The target is a PRC-barrel domain-containing protein from Bacillaceae: MKFSDAQQKEVIEATSGQLLGYIVDAEIDKDTGFITSFIVEAQGSYPAFFNKKSETKKIAVQNIAIIGKDVIIVSKNTL

The starting binder is a nanobody (VHH): QVQLVESGGALVQPGGSLRLSCAASGFTSGNSNMRWYRQAPGKEREWVATIFVSDGLLAYEDSVKGRFTISRDDARNTVYLQMNSLKPEDTAVYYCAKPLYDRGSGRWKFSWGQGTQVTVSS

Co-folded model of the target and the binder:
Amino acid sequence: MKFSDAQQKEVIEATSGQLLGYIVDAEIDKDTGFITSFIVEAQGSYPAFFNKKSETKKIAVQNIAIIGKDVIIVSKNTL
Amino acid sequence: QVQLVESGGALVQPGGSLRLSCAASGFTSGNSNMRWYRQAPGKEREWVATIFVSDGLLAYEDSVKGRFTISRDDARNTVYLQMNSLKPEDTAVYYCAKPLYDRGSGRWKFSWGQGTQVTVSS
């Protein structure tokens, strides 16, 4: 799976089904080269016309439960 | 460009039922997910339900679970929200939304409908 493919998926919290956001960046372990976390940017109910800063969350790759066609489900909401 | 048109909002008594519709036109391919939001006066818009069409999944906000059902009619390109056991706190303008990826900006945007008013009052 390409990183750009992952960026097209909704990141969803498994328990509530709520949208956490979309992948905008990744953290890489410099020693192994593996991605350890995704940086997910939340989209608010009022897009940019209120000029609010978008909130980001770090999601550890180990917390990804399911990778679907249009969705990534995270099983544990560890901020 | 995508255009979303909500309909079916009405005044109903507590315990009543309504079915909202969201017709989509001008659809570009991509993420097939559709969702409902609602906004009560003086409050922020809140998520209600999502249908993940390609993944075959449904999700609901806790306060509407068991009362609301989201569904889709592929032939009509229309998403529905069946609302049962309505309560006064369900009073709001209901919006459907579709996420669209803008490759030019590299960012996701929501396309919103105009909303349809639901009022639950005796």

The site spans strand residues E10, I12, Y22, E41 and V71 of the target, helical Q7 and Q8, and loops around L19, S45 and D70. In the binder's CDR1, N31 and S32 meet target D70, while N33 and R35 engage target E10. In CDR2, F52 rests on target I12 and V71, and S54 and D55 meet the D70 loop. CDR3 reaches target Q7, Q8, L19, Y22 and E41, and the framework touches target G17 and S45.

Numbering is sequential along each chain and follows no antibody scheme. All structures and effects on binding are computed predictions, not measurements. Each trial edits the baseline, the best design so far, which is replaced only when a variant ranks higher.

Trial 1 makes N31T/W108L. Binder N31 lies against target D70, while W108 in CDR3 contacts target Q8 and Y22 and hydrogen-bonds to the Q7 backbone. The variant ranks lower and cannot be placed reliably on the target. Leucine lacks the broad ring and side-chain donor of tryptophan, which may matter, but the two edits are not separated.

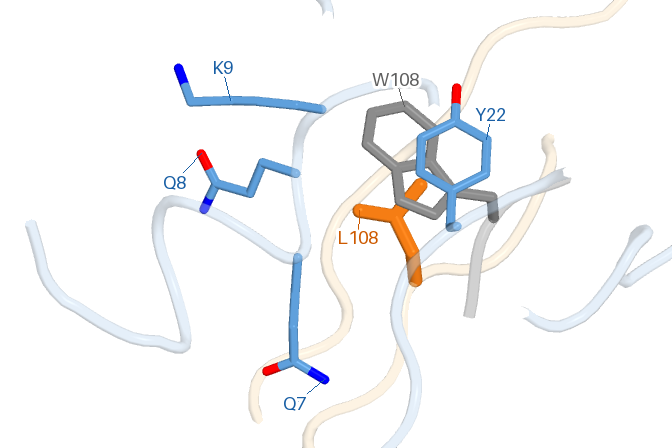
W108L is shown beside target Q7, Q8, K9 and Y22, with the old side chain gray, the new one orange and target residues blue. Dashes in these pictures mark polar contacts in a single prediction; the text follows the consensus of the predictions, so the two can differ.

Trial 2 tests R35Y/A59T. Binder R35 forms a salt bridge with target E10 and touches L19, whereas A59 in CDR2 only grazes target G17. The pair is predicted to bind worse. No dependable arrangement of the complex emerges; losing the charge opposite E10 is a plausible cause, although A59T may contribute.

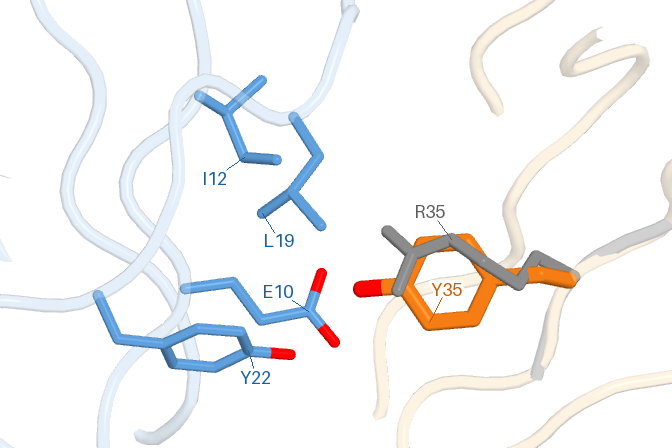
R35Y is overlaid on the baseline pose near target E10, I12, L19 and Y22.

Trial 3 introduces S54R/K109F. Binder S54 touches target K69 and hydrogen-bonds to D70, while K109 in CDR3 has no consistent partner. The modelled interface improves greatly, and both edits enter the baseline. R54 forms a salt bridge with target D70, and F109 lies against target G44 and Y46. Binder W108 and F110 gain backbone hydrogen bonds with target G44, although S32 loses its backbone bond to target D70. Charge pairing at one loop and aromatic packing at another could both contribute.

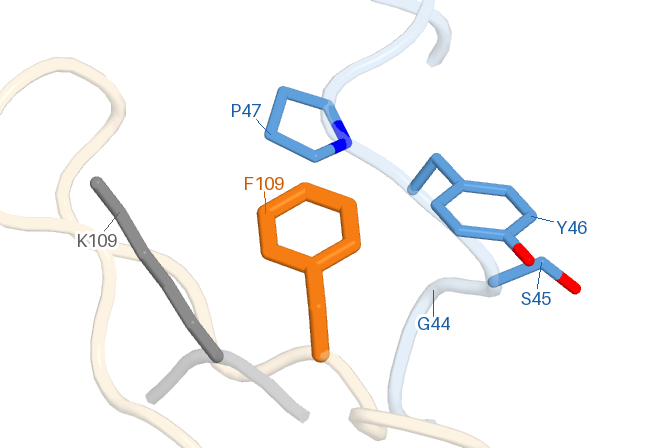
K109F is shown with target G44, S45, Y46 and P47.

Trial 4 applies R54H/F110Y. Binder R54 pairs with target D70, and F110 contacts target L19 and Q43 while bonding to G44 through its backbone. The modelled interaction gets weaker. H54 offers D70 a hydrogen bond in place of the salt bridge, Y110 only brushes target L19 and Y22, and the backbone bonds to G44 disappear. The cost may lie in the lost charge, in a hydroxyl poorly suited to the surface around L19, or in both.

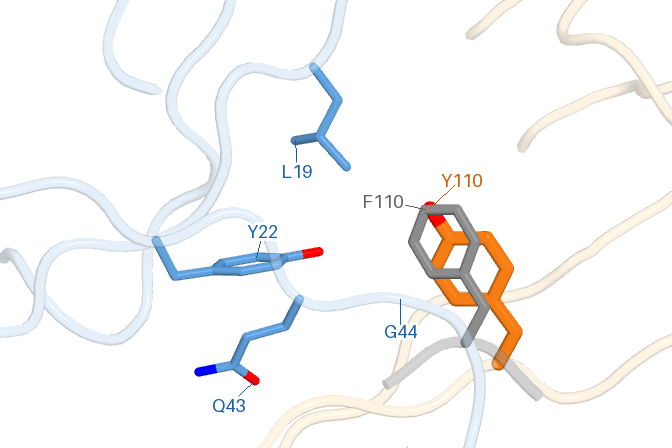
F110Y appears alongside target L19, Y22, Q43 and G44.

Trial 5 makes R54G alone, removing the side chain that lies along target K69 and pairs with D70. This edit is expected to hurt. Glycine hardly reaches either residue, suggesting that the length and positive charge of arginine are useful here, though added backbone flexibility could also play a part.

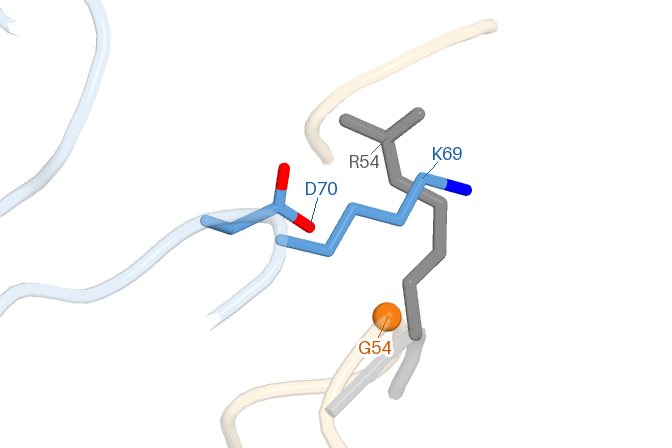
R54G is drawn with target K69 and D70.

Trial 6 combines S32Y/P99I. Binder S32 hydrogen-bonds to target D70, and P99 in CDR3 makes only marginal contact with target E10 and Y22. The variant ranks higher and becomes the baseline. I99 settles against target L19 and Y22, while Y32 scarcely meets D70. Binder N31 gains hydrogen bonds to target E10 and Y22, and framework W112 bonds to target S45, although W108 loses its backbone bond to target G44. Fuller hydrophobic packing at position 99 is a likely explanation, but this trial alone cannot assign the credit.

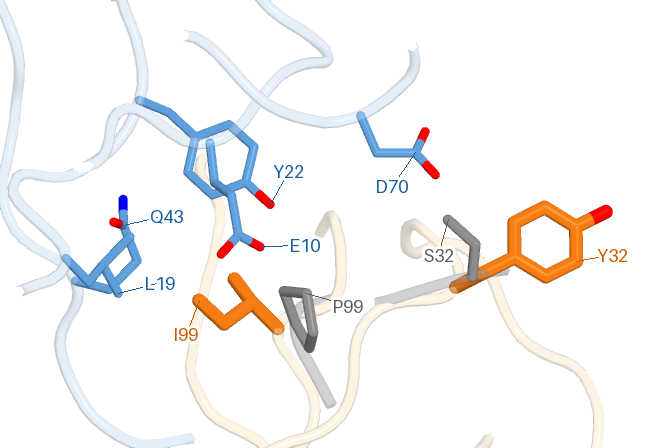
P99I and S32Y are shown with target E10, L19, Y22, Q43 and D70.

Trial 7 tests W108V, at a tryptophan that now spans target Q8, Y22 and Q43 and bonds to the Q7 backbone. The modelled interface deteriorates sharply. Valine retains only Y22, the binder shifts, and its R107 loses a salt bridge with target E41. A small branched side chain probably cannot cover the surface through which the indole ring positions CDR3.

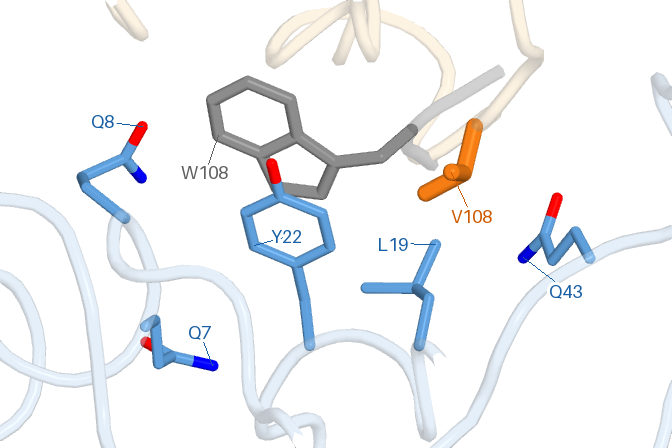
W108V is seen among target Q7, Q8, L19, Y22 and Q43.

In trial 8, N31D replaces an amide that hydrogen-bonds to target E10 and Y22 and touches D70. Predicted binding is worse. D31 holds no lasting contact, and binder N33 also loses its bond to target E10. Aspartate has nearly the same shape, so the likely problem is a negative charge, with no side-chain donor, near two acidic target residues.

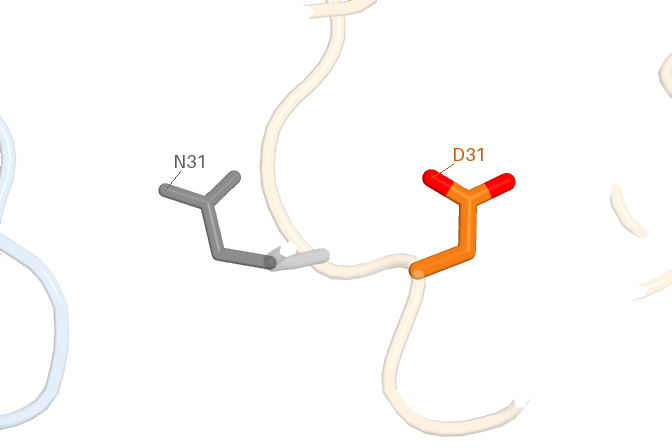
N31D is shown with the old binder overlaid on the new pose and no target residue near enough to draw.

Trial 9 makes I99L, exchanging the residue against target L19 and Y22 for its isomer. The variant ranks lower. Leucine keeps both partners and also reaches target E10 and Q43, and binder W108 regains its backbone bond to target G44. However, the hydrogen bonds from binder N31 to target Y22 and from W108 to target Q7 are lost. The different branching may disturb neighboring residues, so touching more of the target need not mean a better fit.

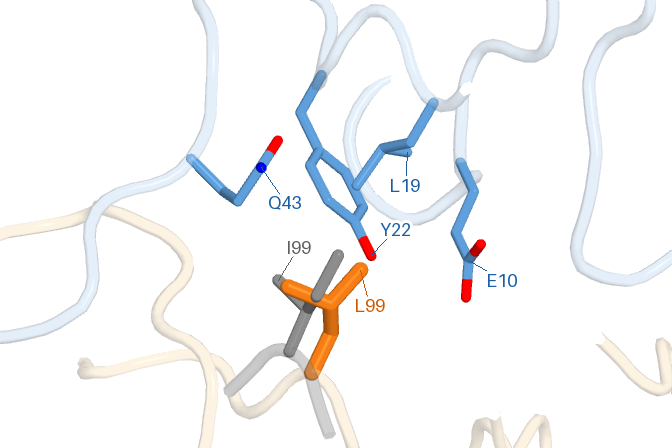
I99L is drawn beside target E10, L19, Y22 and Q43.

Trial 10 introduces D55Y/R107T. Binder D55 contacts target G68, K69 and V71 and hydrogen-bonds to the backbone of K69 and D70. Binder R107 pairs with target E41 and bonds to the target's S54. The variant is predicted to bind far worse, and its position on the target is uncertain. Both edits remove groups that made specific polar contacts, so either could account for the decline.

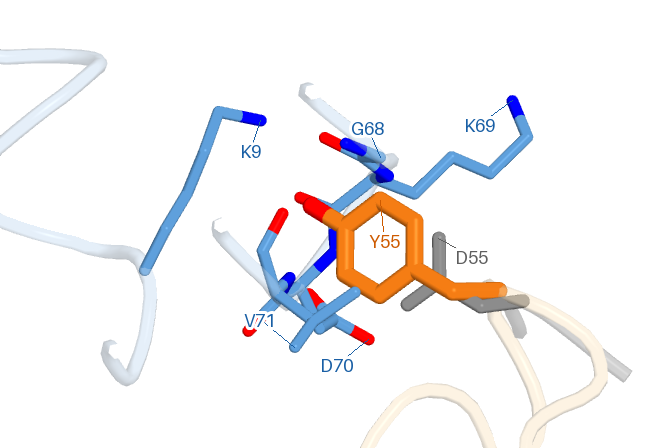
D55Y is superimposed on the baseline pose with target K9, G68, K69, D70 and V71.

Trial 11 tests R35A, shortening the CDR1 side chain that forms a salt bridge with target E10. The modelled interaction gets much weaker. There is no reliable complex from which to read new contacts, but this single edit shows the importance of the arginine, probably through its pairing with E10.

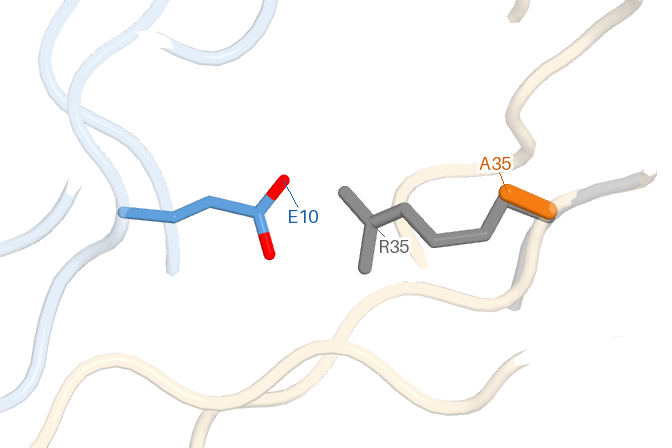
R35A is laid onto the baseline pose opposite target E10.

Trial 12 makes R35L, placing a larger nonpolar side chain at the same position opposite target E10. It ranks far lower than the baseline, again without a trustworthy placement. Hydrophobic bulk appears to be no substitute for a long, positively charged side chain facing glutamate.

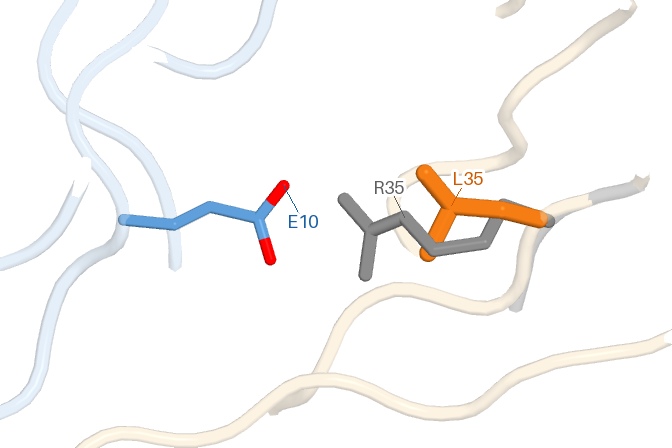
R35L and target E10 are shown using the baseline pose.

Trial 13 applies W108I to the residue that contacts target Q8, Y22 and Q43 and the Q7 backbone. The edit is expected to hurt substantially. The binder moves, bringing I108 against target L19, Y22 and A42, with backbone bonds to Q43 and S45. Meanwhile, binder N31 loses its contacts with target E10, Y22 and D70. As with valine, removing the ring seems to reposition the binder at the expense of CDR1.

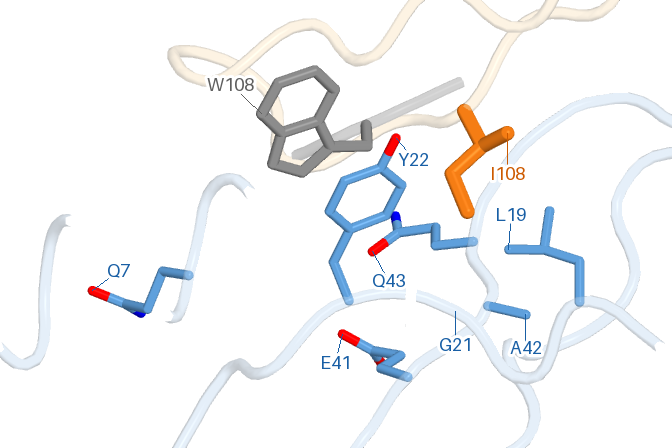
W108I appears with target Q7, L19, G21, Y22, E41, A42 and Q43.

Trial 14 combines R54F/W108Y. Binder R54 supplies the salt bridge to target D70, and W108 reaches target Q7, Q8, Y22 and Q43. The modelled interface deteriorates. F54 still lies against target K69 and D70 but cannot pair charges, while Y108 keeps Y22 and Q43 and gives up Q7 and Q8. Each ring seems to reproduce only part of the original residue's role, and their separate costs are unknown.

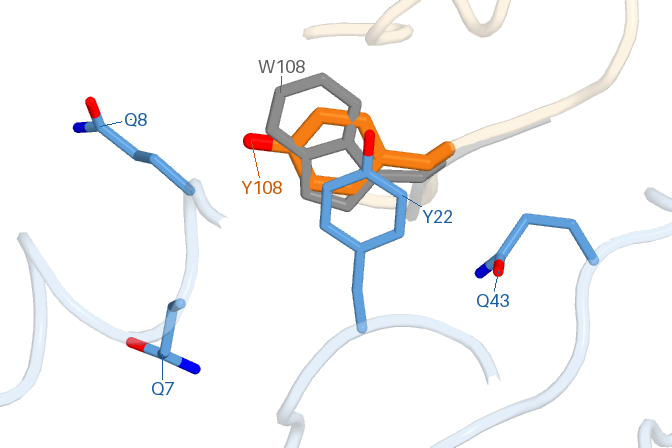
W108Y is shown near target Q7, Q8, Y22 and Q43.

Trial 15 makes F52Y/D102E. Binder F52 rests on target I12 and V71, and D102 in CDR3 touches target Y46. The ranking is essentially unchanged, so neither edit is kept. Y52 preserves the hydrophobic contacts and adds a hydrogen bond to target E10, but E102 has no stable partner, and binder N31 loses its hold on target E10, Y22 and D70. The gains and losses may offset each other.

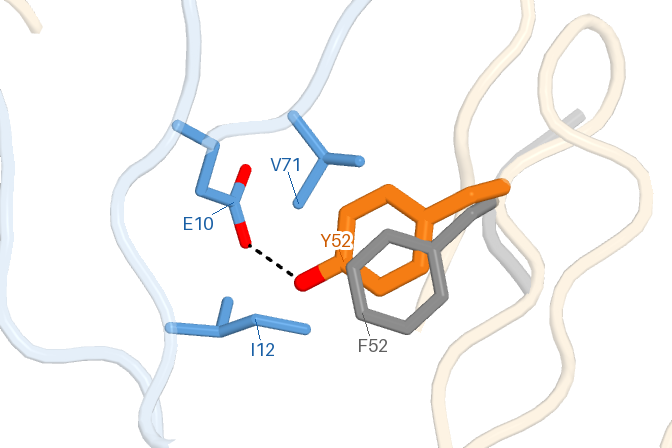
F52Y is drawn with target E10, I12 and V71.

Trial 16 tests R35Y/F52G, changing both the arginine paired with target E10 and the ring covering target I12 and V71. Predicted binding is much worse, and the complex has no well-defined arrangement. Losing the arginine could be enough, given the single edits at position 35, so the cost of removing F52 cannot be judged.

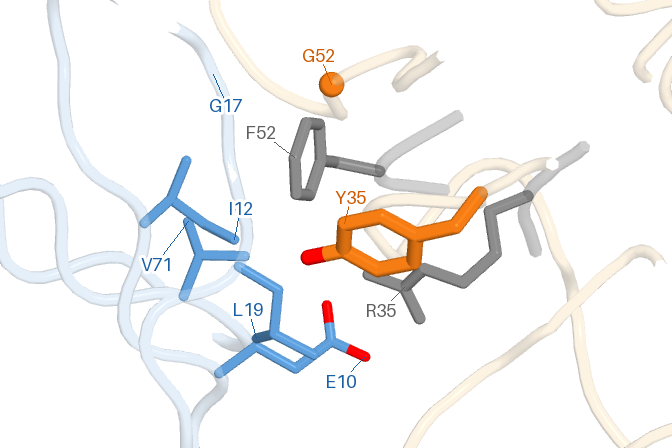
R35Y and F52G appear with target E10, I12, G17, L19 and V71.

Trial 17 introduces D55N. The binder's aspartate accepts hydrogen bonds from the backbone of target K69 and D70 while sitting close to the negative side chain of D70. The variant ranks far lower and cannot be positioned with confidence. Although asparagine removes a possible repulsion, a carboxylate is generally the better acceptor for backbone NH groups, and that advantage probably dominates at this loop.

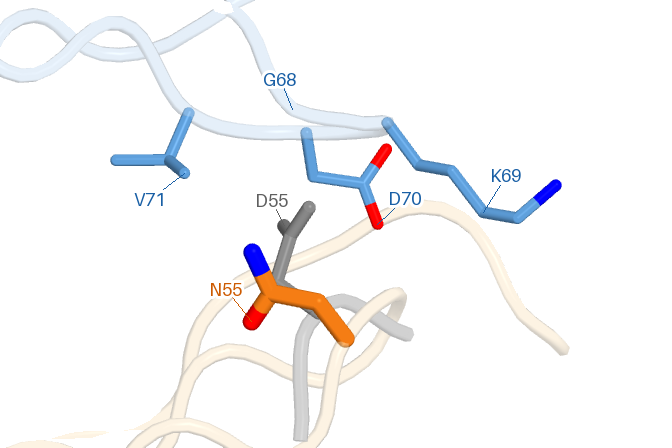
D55N is overlaid on the baseline pose beside target G68, K69, D70 and V71.

Trial 18 makes Y32S, restoring the starting residue where tyrosine only skims target D70. The modelled interaction gets stronger, and the edit is kept. S32 has no persistent target contact, so the contacts do not explain the gain. The variant differs from the trial 3 design only by P99I, which identifies isoleucine as the favorable edit in trial 6.

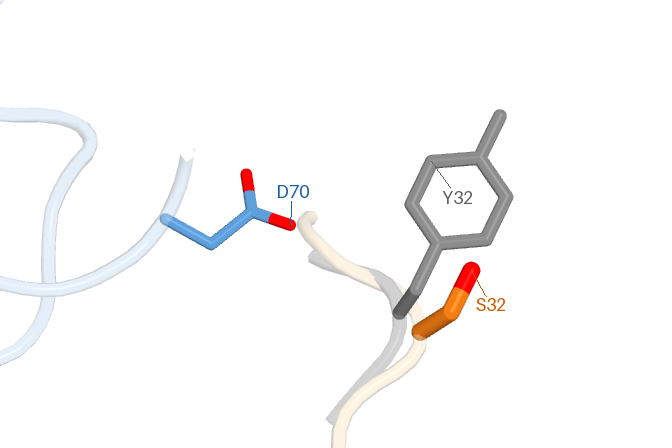
Y32S is shown with target D70.

The best design overall carries S54R/P99I/K109F and ranks far higher than the start, with a confidently predicted interface: QVQLVESGGALVQPGGSLRLSCAASGFTSGNSNMRWYRQAPGKEREWVATIFVRDGLLAYEDSVKGRFTISRDDARNTVYLQMNSLKPEDTAVYYCAKILYDRGSGRWFFSWGQGTQVTVSS

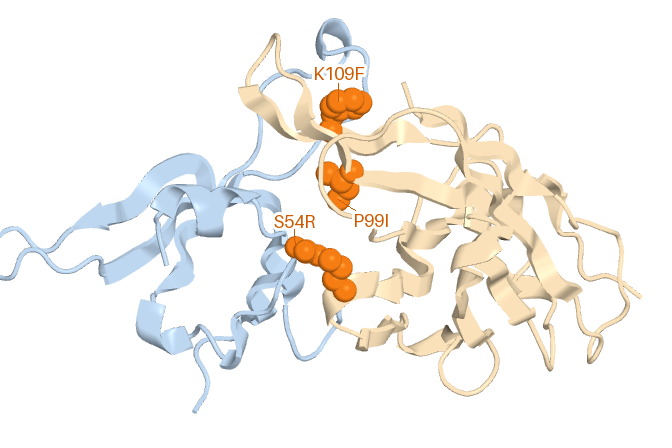
The final complex is shown with the target pale blue, the binder pale orange and side chains that differ from the start as orange spheres.

For this target, the predictions most strongly favor keeping binder R35, D55 and W108. Position 35 calls for a long, positive side chain opposite target E10. Position 55 calls for a carboxylate facing the backbone of target K69 and D70, despite the nearby like charge. Position 108 calls for a large aromatic ring spanning target Q8, Y22 and Q43.

Around these, the predictions favor a neutral amide at binder position 31, arginine at 54 to pair with target D70, and isoleucine at 99 against target L19 and Y22. Phenylalanines at 109 and 110 line the target's Q43 to Y46 loop, and an aromatic ring at 52 covers target I12 and V71, although these positions are tested only in paired edits. The changes to avoid are uncharged residues at binder position 35 or 55, smaller aliphatic residues at 108, an acid at 31 and glycine at 54. Leucine at 99 and tyrosine at 32 are also expected to hurt relative to isoleucine and serine.